Student: How can a small helical binder cover the exposed hydrophobic side chains of a helical target while accommodating the charges among them? The target is an ATPase from unclassified Candidatus Arthromitus.

Target sequence: MDINVIQEIQRAEEQATLILDKSRDDSKKILNDALIRANNEYNTIIDLANIEYKKILQDYENQGKNAVTNLDSKHHTFEVSSISNDKRELAINKIMQEIINLWQ

Starting binder: MIDEIVEAIYKYLYNDDDDDDDLEEVIKLVKKFSRKAKKKIEKKGKKALKKAAKKGPKAVKAVILQVKIQQKKAMKAIMPFITFLFDLLSPGSS

Modelled complex:
Amino acid sequence: MDINVIQEIQRAEEQATLILDKSRDDSKKILNDALIRANNEYNTIIDLANIEYKKILQDYENQGKNAVTNLDSKHHTFEVSSISNDKRELAINKIMQEIINLWQ
Amino acid sequence: MIDEIVEAIYKYLYNDDDDDDDLEEVIKLVKKFSRKAKKKIEKKGKKALKKAAKKGPKAVKAVILQVKIQQKKAMKAIMPFITFLFDLLSPGSS
């Protein structure tokens, strides 16, 4: 029809394209910022859990050292025995299986 | 209870008789210890969830994730602890 009407339609299509491109870029930035914040929150939770894990393990190790010291005063027997590595490994592997099963 | 585990491991390692029965006693005591640790985390988790419920749904979601991660870490901590006890009672630890 009229050349001026065709040019107005083309300008409207160009403006719509610019709005869609801007909206896509803004959405990518919003998503990326949200992913960074979520990752930081997750890492903070991991760090706090690791600190608590280390505290629990250290406390158990201290209690274990005290228990062994008390046992040593009872028995006076730790200095002589040579313990089979096979016997130790068998026990540790069997205990590991039982703990995994218990938590599932 | 850790005293009992240490004595049971000592008996298994240094008593030549009834190795199967001695190991079963160690396993029994370690499982009891593990159950107590699991229940303690669940109790603390319930307390934290009650506090988080007053703050809103985002706080509840954060506590649920924290409790799940703490449970996994606690389960994984038991084996290094048991290995540590065997090493303390064994002259082969270096």
């Amino acid at each position: 029809m009229d050349i001026n009407v065709i040019q107005e339609i083309q300008r409207a299509e160009e403006q719509a394209t610019l709005i869609l491109d801007k909206s896509r870029d803004d959405s990518k930035k919003i998503l990326n910022d949200a992913l960074i914040r979520a990752n930081n929150e997750y890492n903070t939770i991991i760090d706090l859990a690791n600190i608590e894990y280390k505290k629990i393990l250290q406390d158990y190790e201290n209690q274990g050292k005290n228990a062994v010291t008390n046992l040593d005063s009872k028995h006076h027997t730790f200095e002589v025995s040579s313990i089979s590595n096979d016997k130790r490994e068998l026990a540790i592997n069997k205990i590991m299986q039982e703990i995994i099963n218990l938590w599932q | 209870m850790i005293d009992e585990i240490v004595e049971a491991i000592y008996k298994y390692l240094y008593n030549d008789d009834d190795d199967d029965d001695d190991l079963e006693e160690v396993i029994k005591l370690v499982k009891k210890f593990s159950r107590k640790a699991k229940k303690k985390i669940e109790k603390k988790g319930k307390k934290a969830l009650k506090k988080a419920a007053k703050k809103g749904p985002k706080a509840v979601k954060a506590v649920i994730l924290q409790v799940k991660i703490q449970q996994k870490k606690a389960m994984k901590a038991i084996m290094p602890f048991i290995t540590f006890l065997f090493d303390l009672l064994s002259p082969g630890s270096s």

Tutor: Nonpolar surfaces generally favor burial, while charges need water or a polar partner. All structures and binding outcomes here are computed, not measured.

Student: Which binds more tightly, the K72M candidate or the starting binder?

Tutor: K72M is predicted to, and becomes the running best. Neither side chain, in binder helix 3, steadily touches the target. Binder K73 gains target A49 and binder P80 gains target L57, while contacts with target W103 are lost, so any benefit seems indirect.

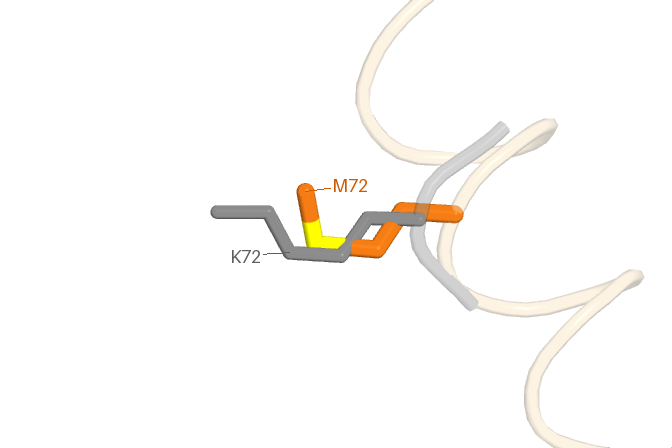
K72M is shown with no target residue close enough to draw; close-ups color old side chains gray, new ones orange and target residues blue. Here and below, any dashes link polar atoms that lie close in one sampled model; the description keeps to bonds found in a majority of the models.

Student: How does I2E+N15R+F81D fare against the running best?

Tutor: It probably falls far short, with no reliable pose predicted. Binder I2 lay against target Q63, and F81 against target Y60. Replacing hydrophobic packing with charge may be costly, but no swap is isolated.

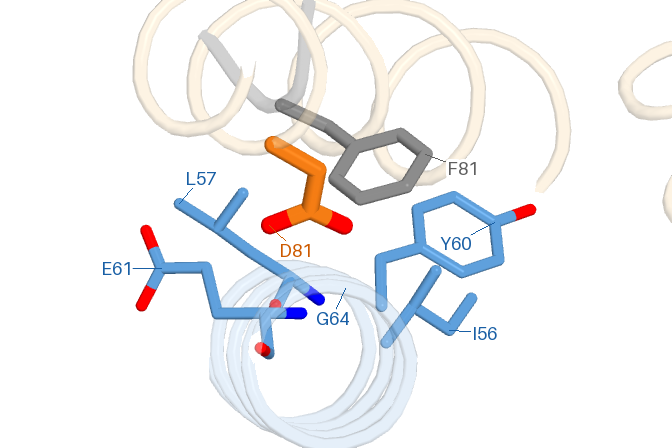
F81D is overlaid on the earlier pose near target L57, Y60 and E61.

Student: What does Y12L+S34A+I78M+T83I do to affinity?

Tutor: It lowers predicted affinity. Binder A34, M78 and I83 pack against target W103, I99 and I92, respectively. But leucine loses binder Y12's packing on target K87 and A91, and binder E24 loses its salt bridge to target K94. Added packing evidently guarantees nothing.

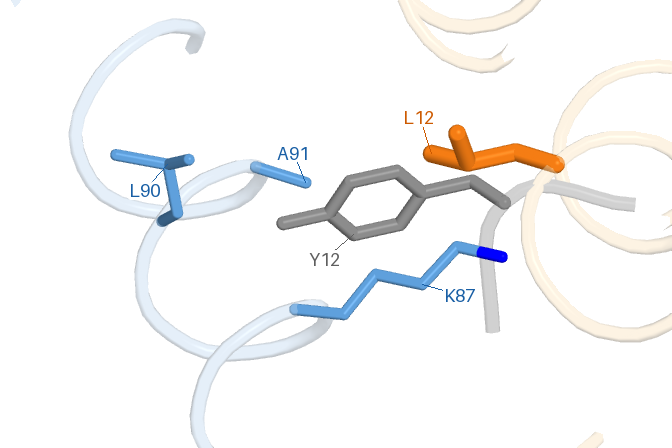
Y12L is shown near target K87, L90 and A91.

Student: Which binds more tightly, V26L+I27V+I69K+F81M or the running best?

Tutor: The running best, by prediction. Binder L26 reaches target I95 and M81 keeps target Y60, but V27 loses target K94 and K69 leaves target I46. Lysine may suit that nonpolar patch poorly, though the swaps can't be separated.

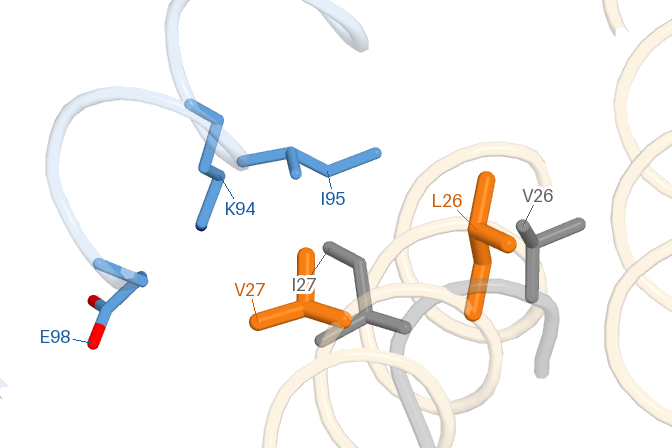
I27V and V26L are shown near target K94, I95 and E98.

Student: Evaluate A62I+Q70R+S94Q.

Tutor: It probably outperforms the running best, and replaces it. In binder helix 3, R70 packs against target A49 and pairs with target E52, where glutamine had no stable contact. Binder I62 only grazes the target and Q94 stays free. The salt bridge is a possible, unproven explanation.

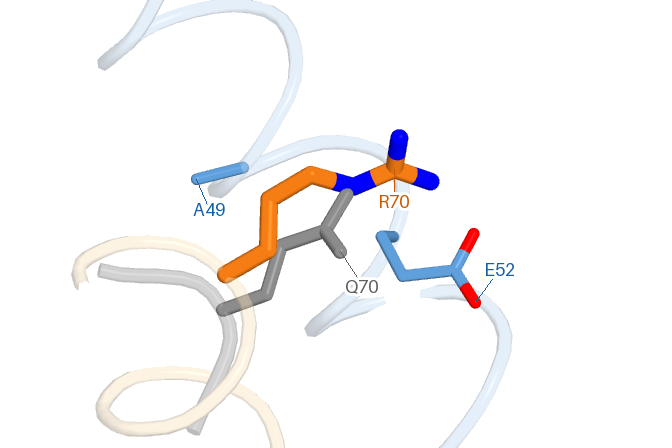
Q70R is shown near target A49 and E52.

Student: Tell me what S34L+R35S+F86R does to affinity.

Tutor: Predicted affinity drops sharply, and no pose is dependable. Binder S34 hydrogen-bonded to target W103, R35 lay against target L102, and F86 nestled among target R88, A91, I92 and I95. Arginine there would plausibly bury a charge beside a like charge.

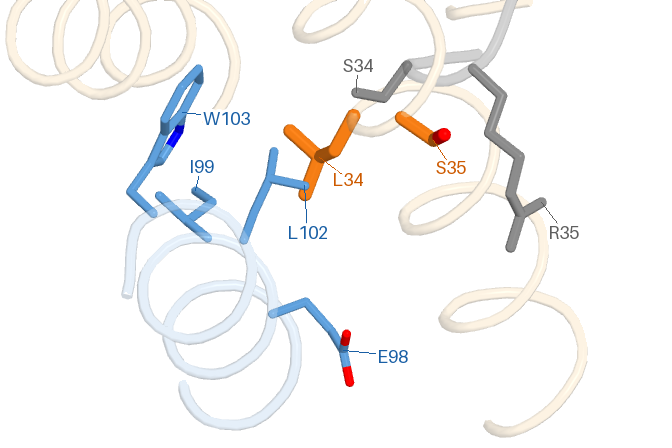
S34L and R35S are shown near target I99, L102 and W103.

Student: Compare V26D+R70D+K76R with the running best.

Tutor: The running best is predicted to bind far more tightly; the candidate finds no convincing pose. Binder V26 covered target I95, and R70 paired with target E52. Aspartates would face a hydrophobic side chain and another acid, so either could hurt.

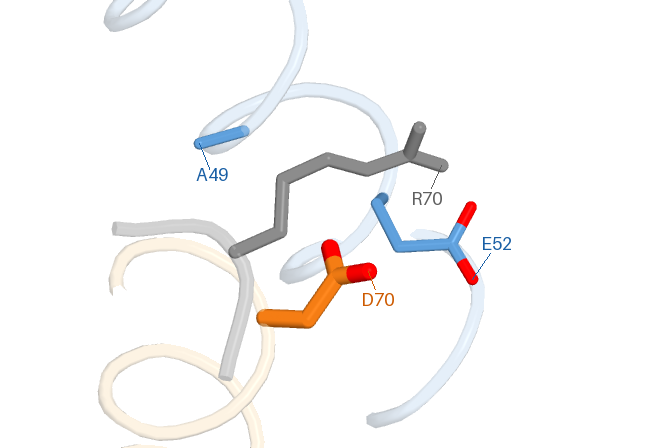
R70D is overlaid on the earlier pose near target A49 and E52.

Student: How does Y14Q affect the binder?

Tutor: It probably matches the running best, which stays. Tyrosine, in binder helix 1, packs against target F78 and I83, whereas glutamine merely brushes target E79 and S81. That aromatic packing seems dispensable.

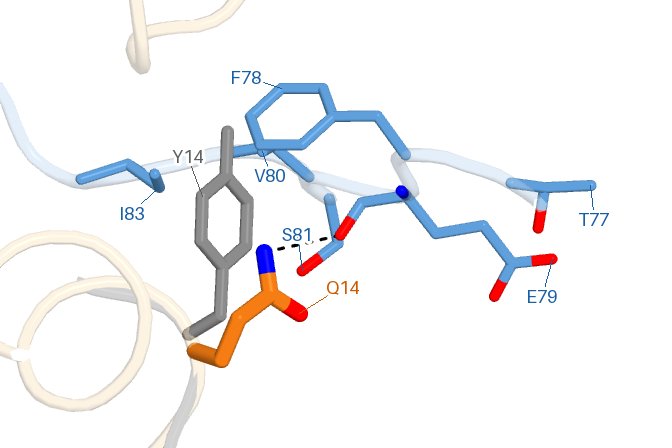
Y14Q is shown near target F78, E79, S81 and I83.

Student: What does S34V do to affinity?

Tutor: Predicted affinity holds steady. This position in binder helix 2 trades a hydrogen bond to target W103 for packing on target L102, which binder R35 relinquishes. The changes may cancel.

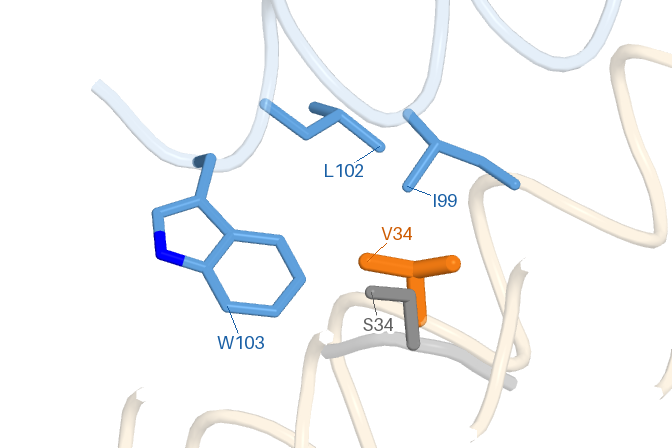
S34V is shown near target I99, L102 and W103.

Student: Which binds more tightly, D3A or the running best?

Tutor: Neither; their predictions look equivalent. Binder D3 rests on target A67, which alanine hardly reaches. This contact near the binder's tip apparently adds little.

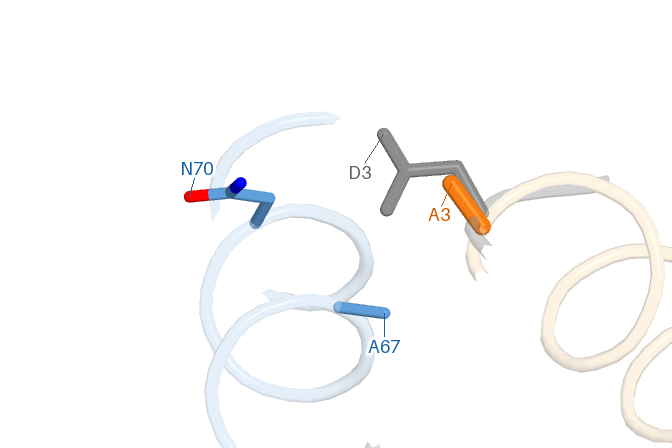
D3A is shown near target A67 and N70.

Student: Evaluate Y12W against the running best.

Tutor: It probably performs the same. Tryptophan gives up tyrosine's hydrogen bonds with target K87, but keeps target A91 and reaches target I83 and R88. Broader packing may compensate, even with binder D19's salt bridge to target K87 gone.

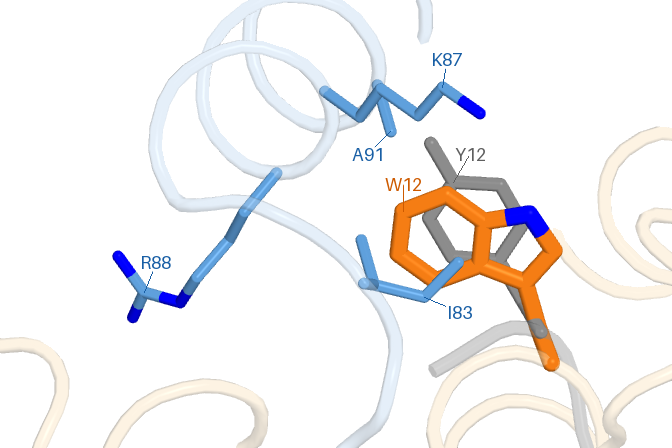
Y12W is shown near target I83, K87, R88 and A91.

Student: What does R70S do to affinity?

Tutor: It leaves predicted affinity about unchanged. Serine loses target E52 and A49, though binder I69 picks up the latter. So the salt bridge looks optional, which weakens it as the explanation for the earlier gain.

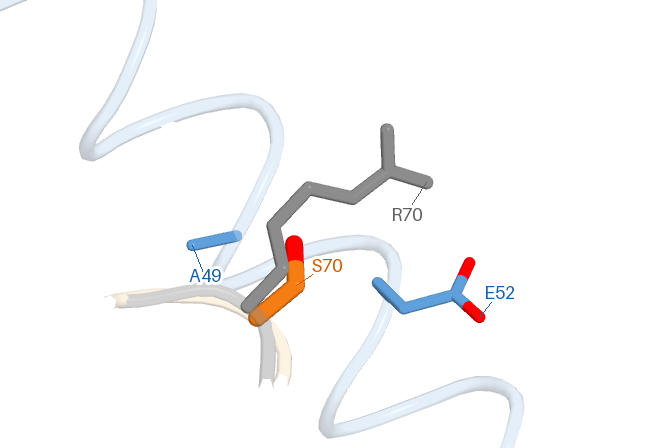
R70S is shown near target A49 and E52.

Student: Compare F86D with the running best.

Tutor: The running best wins by a wide predicted margin. Aspartate, in binder helix 3, forms a salt bridge with target R88 and still touches target I92, but abandons target A91 and I95. This lone swap suggests that a charge pair cannot replace the ring's hydrophobic burial.

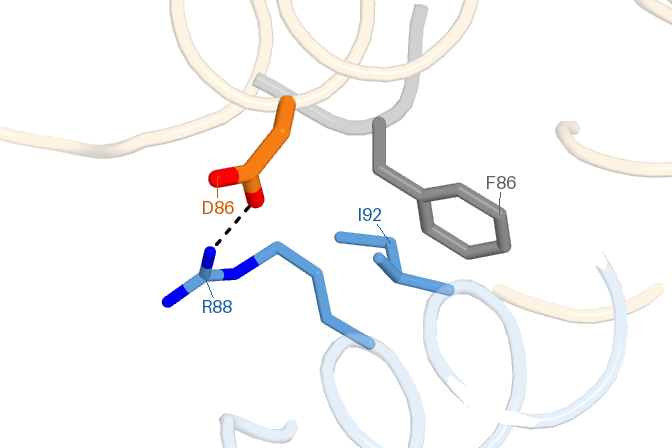
F86D is shown near target R88 and I92, with the old binder overlaid on the new pose.

Student: How does K73R+F84Y+L88I fare?

Tutor: It probably ties with the running best. Binder R73 preserves lysine's packing on target A49 and hydrogen bond to target N50. Binder Y84 and I88 both lose target K65 but keep target E61 and V68, respectively. Similar chemistry seems to suffice.

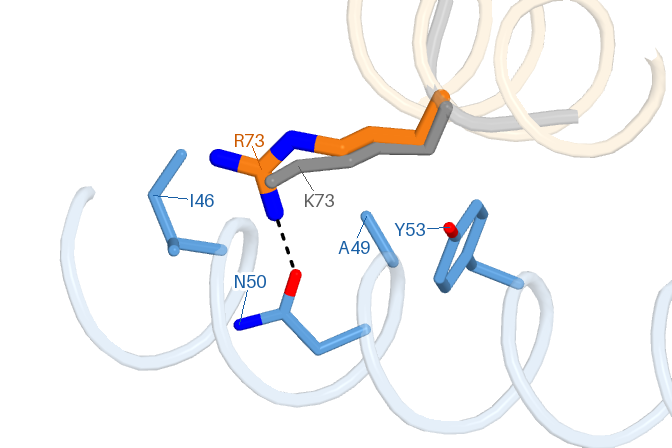
K73R is shown near target A49, N50 and Y53.

Student: Tell me what L23I does to affinity.

Tutor: Little changes in the prediction. Both isomers, in binder helix 2, pack against target A91 and I95, so either branching pattern appears to fit.

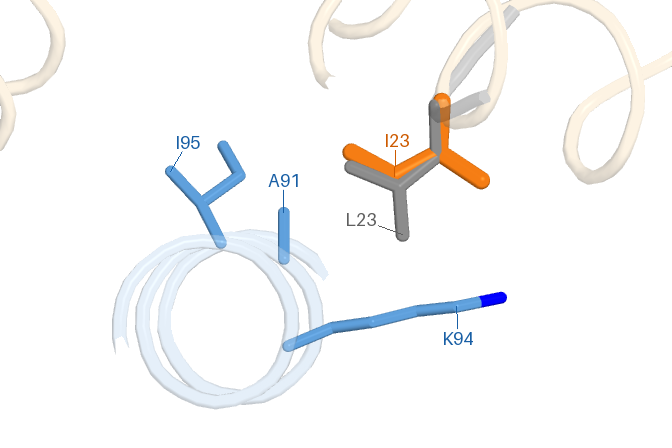
L23I is shown near target A91, K94 and I95.

Student: Which binds more tightly, Y14Q+F33L+I69V+P80D or the running best?

Tutor: The candidate is predicted to, and takes over. Binder L33 keeps target Y60, V69 keeps target I45 and I46, and D80 keeps target L57 while adding a hydrogen bond to target Y53. Binder A37 and I41 now pack against target W103. Removing proline may also steady helix 3. Y14Q was neutral alone, and credit among the others is unresolved.

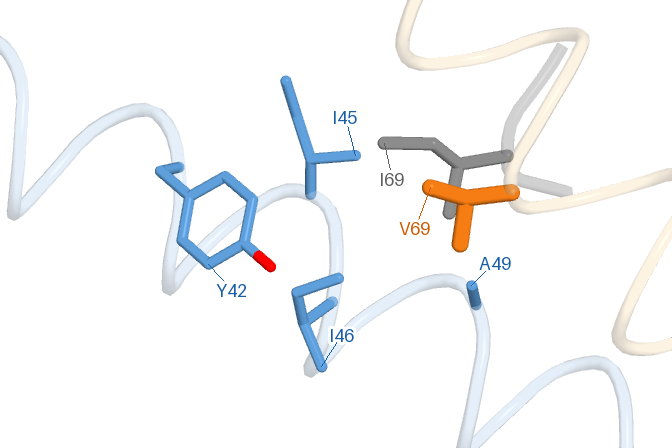
I69V is shown near target Y42, I45 and I46.

Student: Evaluate E7R+L23Y+K38G+F84M.

Tutor: It probably underperforms the running best. Binder Y23 shifts from target A91 and I95 to K94. Binder G38 loses a hydrogen bond to target L102's backbone and most contact with W103. Binder M84 loses target K65, and R7 has no steady partner. Uncovering hydrophobic surface may be the cost.

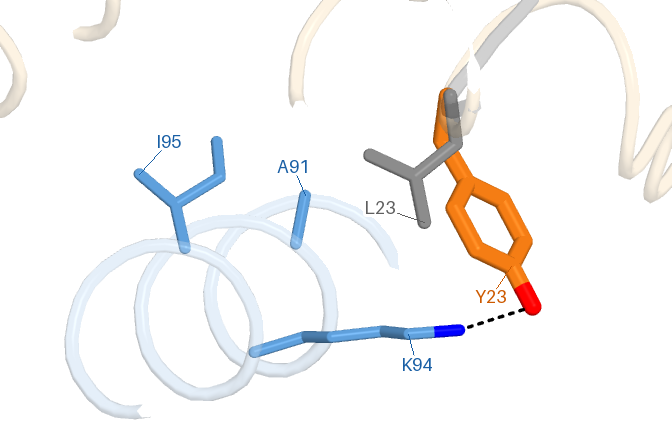
L23Y is shown near target A91, K94 and I95.

Student: What does I2N+D3V+V26M+M75D do to affinity?

Tutor: Predicted affinity stays level, so it isn't adopted. Binder N2 adds a hydrogen bond to target Q63, while V3 and M26 make only glancing contact. Binder D75 trades methionine's packing on target I100 and W103 for packing on I99 and a hydrogen bond to W103, perhaps making its charge tolerable.

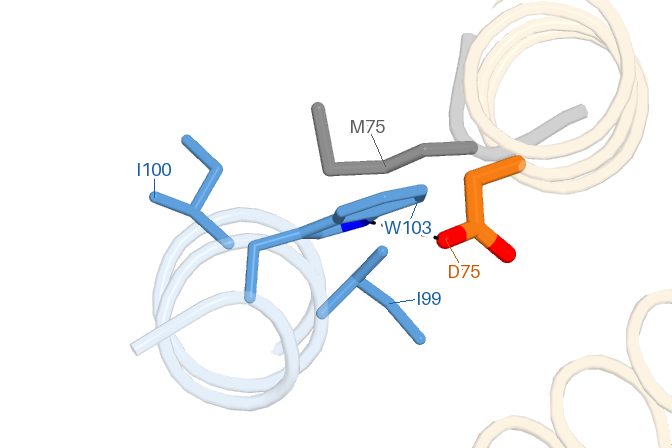
M75D is shown near target I99, I100 and W103.

Student: Which design is best overall, and what does this target want?

Tutor: The best carries K72M, A62I+Q70R+S94Q and Y14Q+F33L+I69V+P80D. It is predicted to bind far better than the start, with a confidently modelled interface.

Final binder: MIDEIVEAIYKYLQNDDDDDDDLEEVIKLVKKLSRKAKKKIEKKGKKALKKAAKKGPKAVKIVILQVKVRQMKAMKAIMDFITFLFDLLSPGSQ

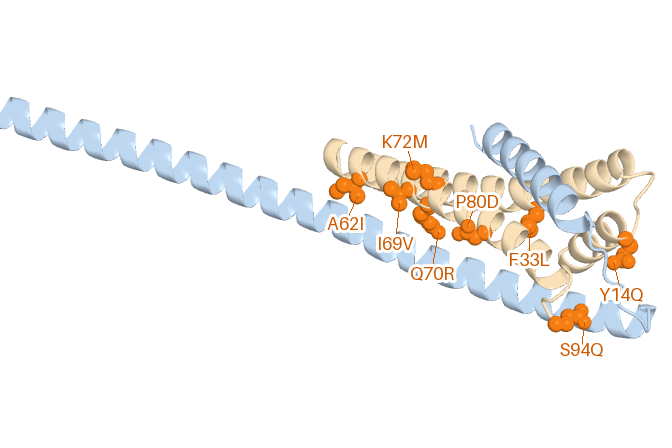
The final complex shows the target in pale blue, the binder in pale orange and changed side chains as orange spheres.

Tutor: The predictions favor hydrophobic cover for target A91, I92 and I95, most clearly from phenylalanine at binder 86, with leucine or isoleucine at 23. Evidence from combined swaps also favors nonpolar residues at binder 69, facing target I45 and I46, and at 81, facing target Y60, plus contact around target W103. Binder 12 accepts tyrosine or tryptophan, and 73 lysine or arginine, while 3, 14, 34 and 70 allow some latitude.

Aspartate appears to fit where it can hydrogen-bond to an aromatic side chain, as at binder 75 and 80. The predictions argue against charge at binder 86, even with a salt bridge available, and more tentatively against charge at 26, 69 and 81 or an acid facing target E52.